The surface that this binder covers on its target, a DUF4440 domain-containing protein from Pseudomonadota, is formed by largely nonpolar strand residues together with helices bearing both nonpolar and polar side chains. The binder is a helical miniprotein of 78 residues.

Target sequence: METEVRTLFERYERLFRQALAGEADMDEVASLYASDVIAASPAGVMSGKNDQQLRNVMAQGYAHYRDIGTRRMRIRDIRVAPIDGLHCMASVAWTATYARDDLAETAIDFEVHYLVQVRDGEARVFGWVSGDEQALLKRHGVV

Starting binder sequence: MANKQLLGIFFYYKKVLDDNAGLTKKEKRKIAKIVEKDAKKTLEKNGFSKKLAKKLSKDFIEDVFELFLAANSSDDDN

Predicted complex (target, then binder):
Amino acid sequence: METEVRTLFERYERLFRQALAGEADMDEVASLYASDVIAASPAGVMSGKNDQQLRNVMAQGYAHYRDIGTRRMRIRDIRVAPIDGLHCMASVAWTATYARDDLAETAIDFEVHYLVQVRDGEARVFGWVSGDEQALLKRHGVV
Amino acid sequence: MANKQLLGIFFYYKKVLDDNAGLTKKEKRKIAKIVEKDAKKTLEKNGFSKKLAKKLSKDFIEDVFELFLAANSSDDDN
């Protein structure tokens, strides 16, 4: 379980790096997720399908990150809390680094809590709990 | 934060479009305009600037529009 989850988030970090360079394979990005996902944040709880529109929205999100000057998205730590034989919560500590002509290099630490299913040796994200990302960016002057 | 806030908002609007996939192409064009406007307001309420909310909502609709019009629309303009 822990090995598969760490491999999943290593792939996630690599794909993020590729997406920041404008080189992401969105099919490979989509492979990080189950067929159905639940997104939870202070704004509410919604469910969605891992379909072409999900890939398109993720691509738009990566373009947004490039536009605001995101340079790196690095994992600092992964804590795996088993729920049962197939499921865990992965609490992932991220550091995002931003820089632009009008913004000195700025690093922001944050966490996201992911629900992960490991089935047949493959880990996939099926949900997450995240904070108010735009408020965090505003507090640090990134947006 | 890998686009999580944006995904949640657009999951909602994707569902709105999917729930209307059986409408005529004319009706779907109207719904797409309504969704674009409402998504912009929602993004603004969630801390995106007015300019960015306009861009993201427009880009979302542009990306899904042809698939939305084509879905379950074999009976065009009857």
């Amino acid at each position: 379980m822990e090995t598969e989850v760490r491999t999943l988030f290593e792939r996630y970090e690599r794909l993020f790096r590729q997406a920041l360079a404008g080189e992401a394979d969105m099919d490979e990005v989509a492979s990080l997720y189950a067929s159905d996902v639940i997104a939870a944040s202070p704004a509410g709880v919604m469910s969605g399908k891992n379909d072409q529109q999900l890939r398109n929205v993720m691509a738009q999100g990566y373009a947004h990150y490039r536009d605001i000057g995101t340079r790196r998205m690095r994992i600092r730590d992964i804590r795996v809390a088993p729920i049962d034989g197939l499921h865990c919560m992965a609490s992932v500590a991220w550091t995002a680094t931003y820089a632009r002509d009008d913004l000195a290099e700025t690093a922001i630490d944050f966490e996201v809590h992911y629900l992960v299913q490991v089935r047949d040796g493959e880990a996939r994200v099926f949900g997450w709990v995240s904070g108010d990302e735009q408020a965090l960016l505003k507090r640090h002057g990134v947006v | 934060m890998a686009n999580k806030q944006l995904l949640g908002i657009f999951f909602y609007y994707k569902k709105v479009l999917d729930d209307n996939a059986g409408l005529t192409k004319k009706e779907k064009r109207k719904i797409a305009k309504i969704v674009e406007k409402d998504a912009k307001k929602t993004l603004e309420k969630n801390g995106f600037s007015k300019k960015l909310a306009k861009k993201l909502s427009k880009d979302f609709i542009e990306d899904v529009f042809e698939l939305f019009l084509a879905a379950n629309s074999s009976d065009d303009d009857n």

Each mutant carries one replacement and is compared with the template, the best design up to that point. All structures and outcomes are computed predictions, and none has been checked by experiment.

The N3S replacement, in the binder's N-terminal loop, is predicted to be harmless but no improvement. Asn3 hydrogen bonds to the backbone of target Met58 and touches Gly61, whereas serine rests against target Tyr65 and bonds to it through its own backbone. Binder Gln5 adds a backbone hydrogen bond to target Glu133. The changes seem to balance, and the template stands.

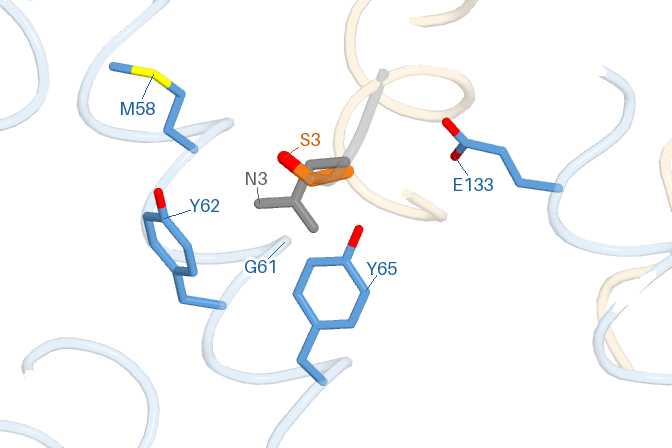
N3S near target Met58, Gly61 and Tyr65, with the old side chain in gray, the new one in orange and target residues in blue. Dashes in these pictures mark polar contacts in a single prediction; some don't hold up in repeat predictions, and the text doesn't count them.

The K14Y mutant, altered in the first helix, is predicted to bind worse. Lys14 forms a salt bridge with target Asp51 and lies against Gln53, while the tyrosine variant cannot be placed reliably. The rigid ring may sacrifice the charge pair without fitting well enough to compensate.

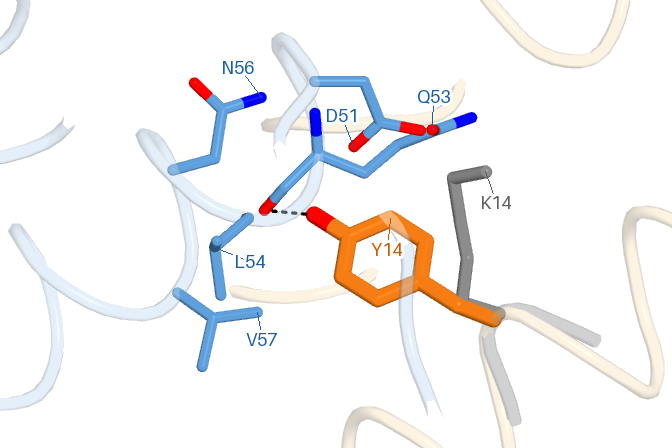
K14Y beside target Asp51, Gln53 and Val57.

G47Q, in a binder loop, is computed to be neutral and is not kept. The backbone of Gly47 hydrogen bonds to target Lys138. Glutamine also bonds to that lysine and packs against it, Gln134 and Ala135, but the added contact brings no evident advantage.

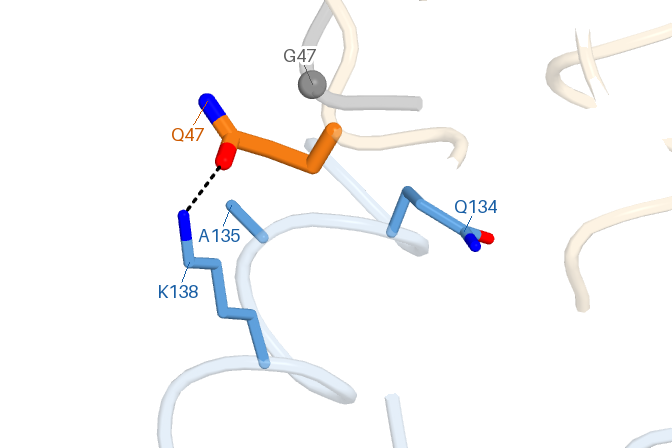
G47Q with target Gln134, Ala135 and Lys138.

At the neighboring position, the predicted effect of F48T is strongly negative. Phe48 leans on target Gln134, and with threonine the modelled arrangement becomes uncertain. A small polar side chain probably cannot replace the broad ring, which may also support the binder's own loop.

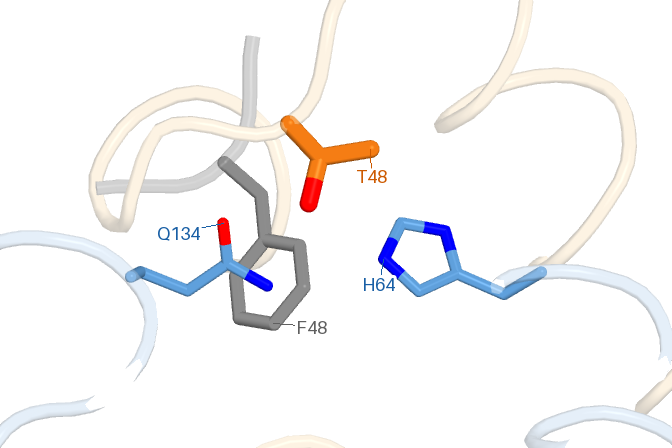
F48T near target His64 and Gln134.

The G47W mutant is far inferior by the score. In place of the glycine's backbone bond to target Lys138, no dependable contacts can be assigned. Since glutamine is tolerated here, the likely difficulty is the bulk of the indole rather than a strict need for glycine.

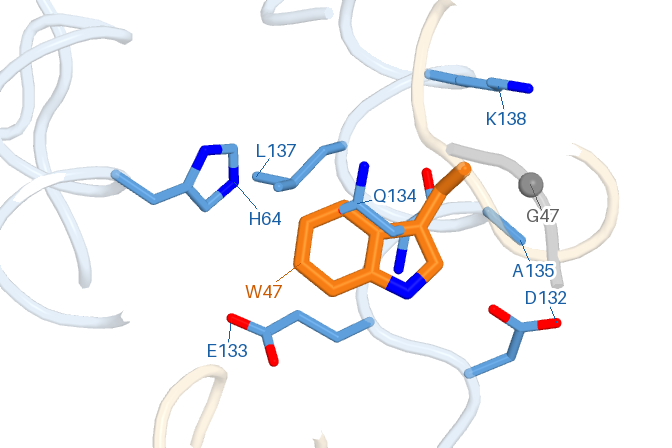
G47W laid onto the template's pose, near target Gln134, Ala135 and Lys138.

Q5F, at the start of the first helix, is predicted to be very harmful. Gln5 hydrogen bonds to target Asp132 and to the backbone of Glu133 and Gln134, whereas the mutant has no well-defined placement. Phenylalanine lacks the amide for these bonds and would presumably leave the target's polar groups facing a nonpolar ring.

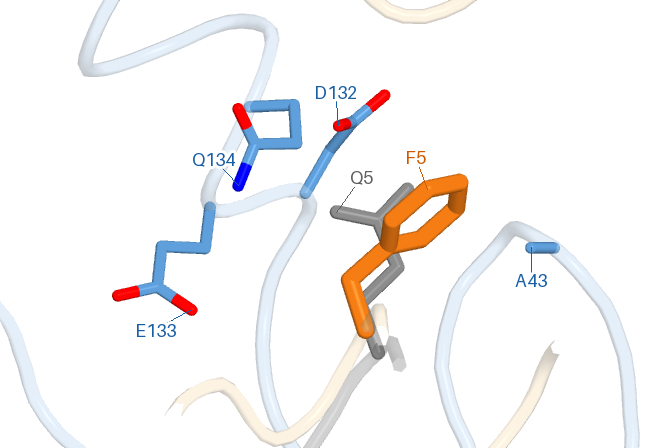
Q5F with target Asp132, Glu133 and Gln134.

The L7D mutant is predicted to bind far worse. Leu7, in the first helix, sits against target Leu54, Val57, Met58 and Trp128. Aspartate yields no trustworthy model of the complex, plausibly because a carboxylate would have to shed its water on this hydrophobic patch without finding a countercharge.

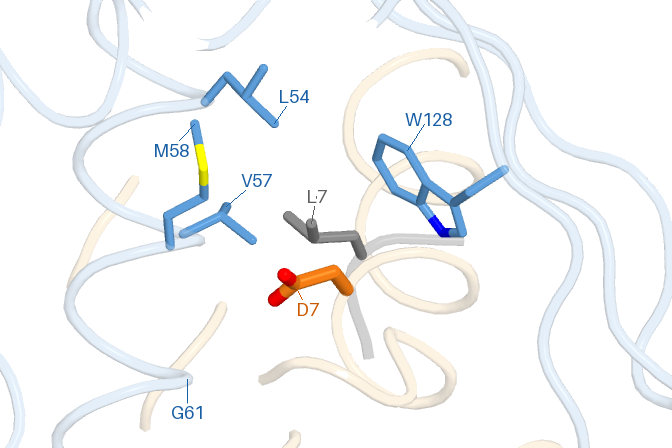
L7D among target Leu54, Val57, Met58 and Trp128.

K14L is computed to be favorable, and this mutant becomes the template. Leucine gives up the salt bridge to target Asp51, keeps contact with Gln53 and reaches Val57. Elsewhere, binder Lys55 pairs with target Asp67, and the backbones of binder Lys4 and Leu56 bond to target Glu133 and Gln60, respectively. Binder Asn3 leaves target Gly61, and binder Asp63 loses its hydrogen bond to target Gln60. Taken with K14Y, this suggests that the charge is dispensable if a compact aliphatic group can join the hydrophobic patch.

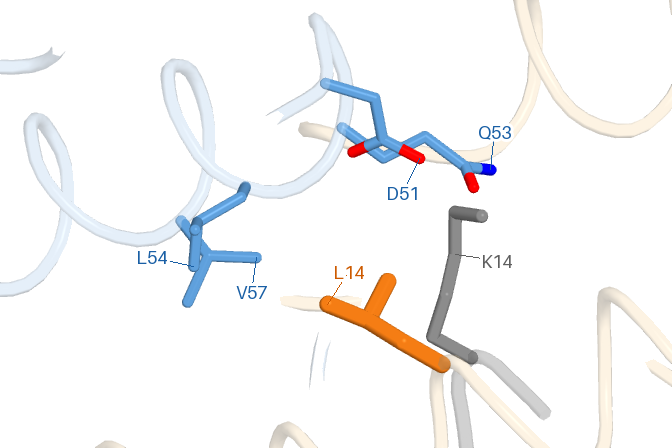
K14L beside target Asp51, Gln53 and Val57.

In the third helix, V64L is inferior by the score. Valine contacts target Gln53, and leucine extends to Asn56 as well, while binder Met1, Asn3 and Phe10 gain contacts with target Tyr12, Glu133 and Gln60, respectively. These gains do not explain the decline, and valine stays.

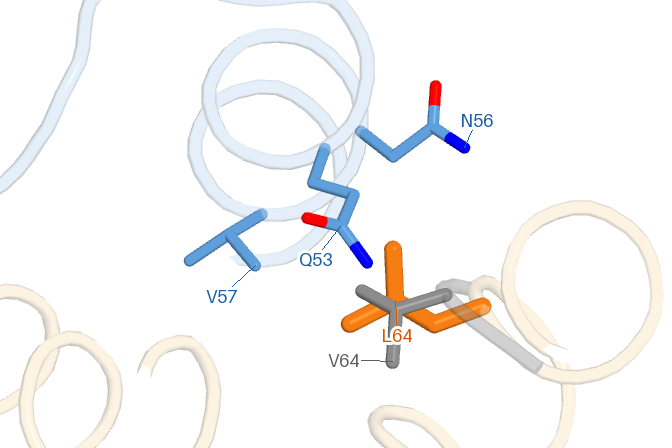
V64L with target Gln53, Asn56 and Val57.

The predicted effect of Y12K, in the binder's first helix, is positive, and it is carried forward. Lysine lies against target Met46 as tyrosine does, and binder Leu14 now also meets target Leu54. The lysine's methylene groups may preserve the packing while its charge suits the acidic target, although the contacts alone do not establish a cause.

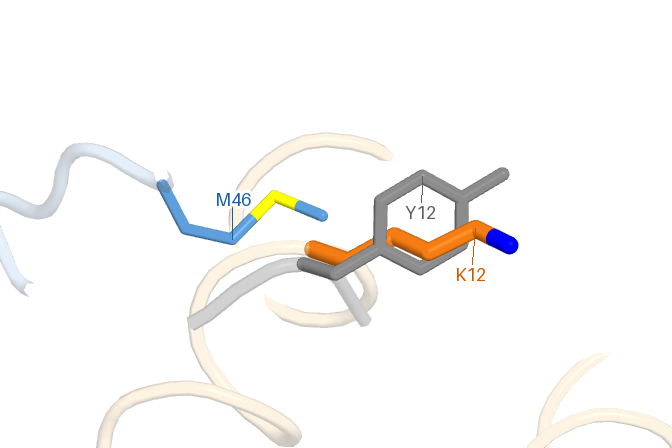
Binder Y12K next to target Met46.

The F11M mutant is predicted to bind better and becomes the new template. Phe11, in the first helix, covers target Val37, Ala39, Met46, Ser47, Gly48, Leu54 and Trp128, and methionine retains all but Gly48. As no partner is gained, the benefit may come from a flexible chain fitting these mostly strand residues more comfortably than a rigid ring.

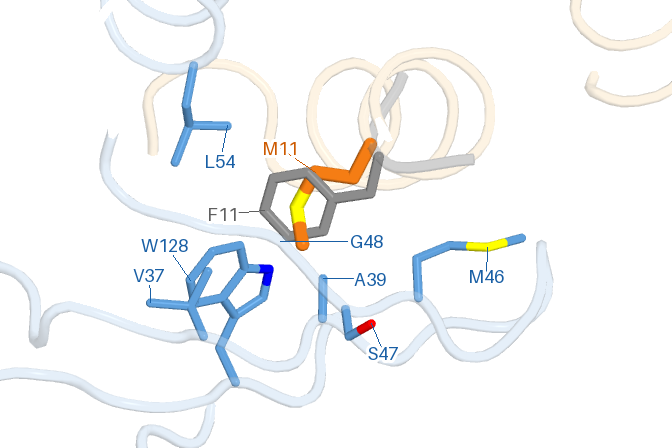
F11M against target Val37, Ala39, Met46, Leu54 and Trp128.

M1H leaves the score essentially unchanged and is not adopted. In the current template, the binder's terminal methionine contacts target Phe16, Phe110 and Val112. Histidine instead hydrogen bonds to target Tyr33 and packs against it and Met58, suggesting that the terminus has alternative positions of similar value.

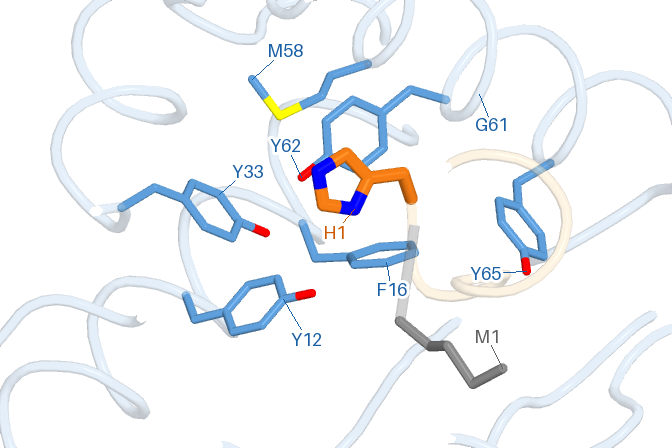
M1H near target Phe16, Tyr33 and Met58, with the old binder laid onto the new pose.

On the present template, N3S is again computed to be neutral, and asparagine remains. Both residues touch target Tyr65 and bond to it through their backbone, but serine trades contact with target Glu133 for Gly61. Binder Ala2 gains a backbone bond to target Tyr65 and leaves Tyr62. The asparagine's amide therefore appears unnecessary.

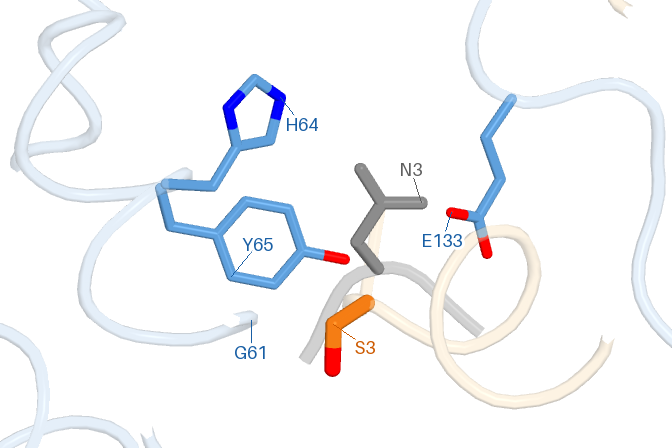
N3S with target Gly61, Tyr65 and Glu133.

L7I is predicted to be harmless, without displacing the template. Leucine here contacts target Val57, Met58 and Trp128, whereas isoleucine reaches only Val57. Set beside L7D, this implies that nonpolar character matters more at this position than exact shape.

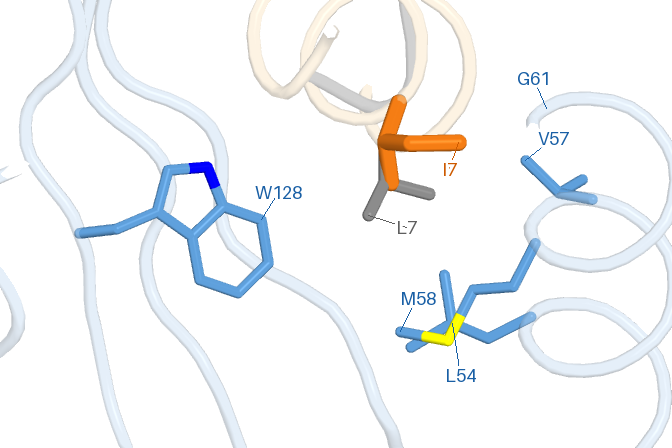
L7I among target Val57, Met58 and Trp128.

F68D, in the third helix, is computed to be highly unfavorable. Phe68 only grazes target Gln53, and aspartate has no persistent partner on the target. Binder Met11, Asp59 and Asp63 lose their respective contacts with target Trp128, Gln60 and Asn56, although binder Ala2 and Val64 gain others. Such scattered changes suggest that the ring supports the binder's own fold, and through it the interface.

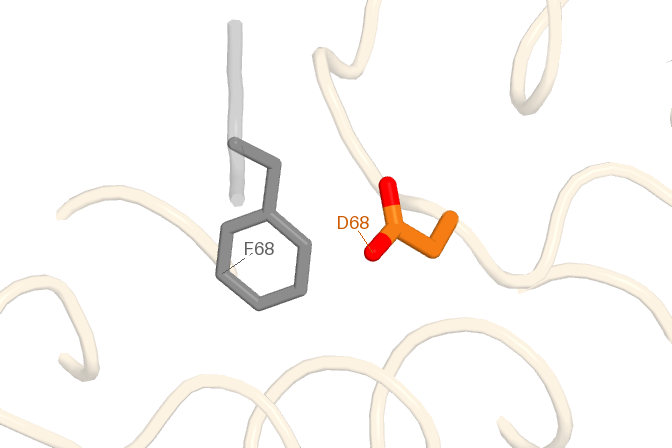
F68D with the old binder laid onto the new pose and no target residue near enough to be drawn.

The D63N mutant, also altered in the third helix, is superior by the score and is retained. Asparagine keeps the backbone hydrogen bond to target Asn56 and restores the bond to Gln60 that was lost with K14L. The backbone of binder Phe60 also bonds to target Gln60, while binder Ala2 loses contact with target Tyr62. A neutral amide, able both to donate and to accept hydrogen bonds, may suit these neighbors better than a carboxylate.

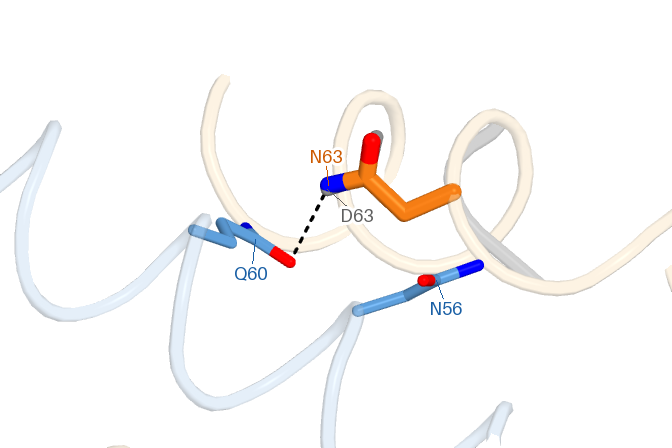
D63N with target Asn56 and Gln60.

The best design overall combines K14L, Y12K, F11M and D63N. It is far superior to the starting binder by the score, and its interface is predicted with confidence.

Final binder sequence: MANKQLLGIFMKYLKVLDDNAGLTKKEKRKIAKIVEKDAKKTLEKNGFSKKLAKKLSKDFIENVFELFLAANSSDDDN

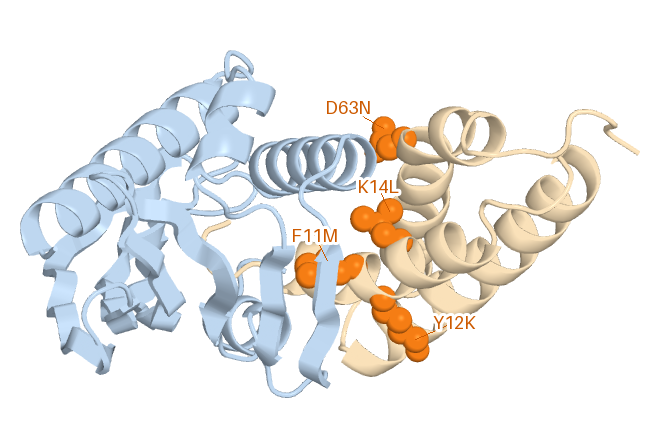
The final complex, with the target in pale blue, the binder in pale orange and side chains that differ from the start as orange spheres.

Against this target, the predictions favor a first helix that presents nonpolar, nonaromatic side chains at binder positions 7, 11 and 14 to the patch around target Leu54, Val57 and Trp128: leucine or isoleucine at 7, methionine at 11 and leucine at 14. Polar groups border this core, with binder Lys4 bonding to target Tyr12 and Tyr33, and binder Gln5 to target Asp132 and the nearby backbone. Elsewhere in the binder, they prefer lysine to tyrosine at 12, an amide at 63 facing target Gln60, valine to leucine at 64, and phenylalanine at 48 and 68, while positions 1 and 3 allow some variation. They disfavor aspartate at 7 or 68, threonine at 48, and the aromatic rings tried at 5, 14 and 47. A side chain that matches the local polarity and space appears to count for more than one that simply touches more of the target.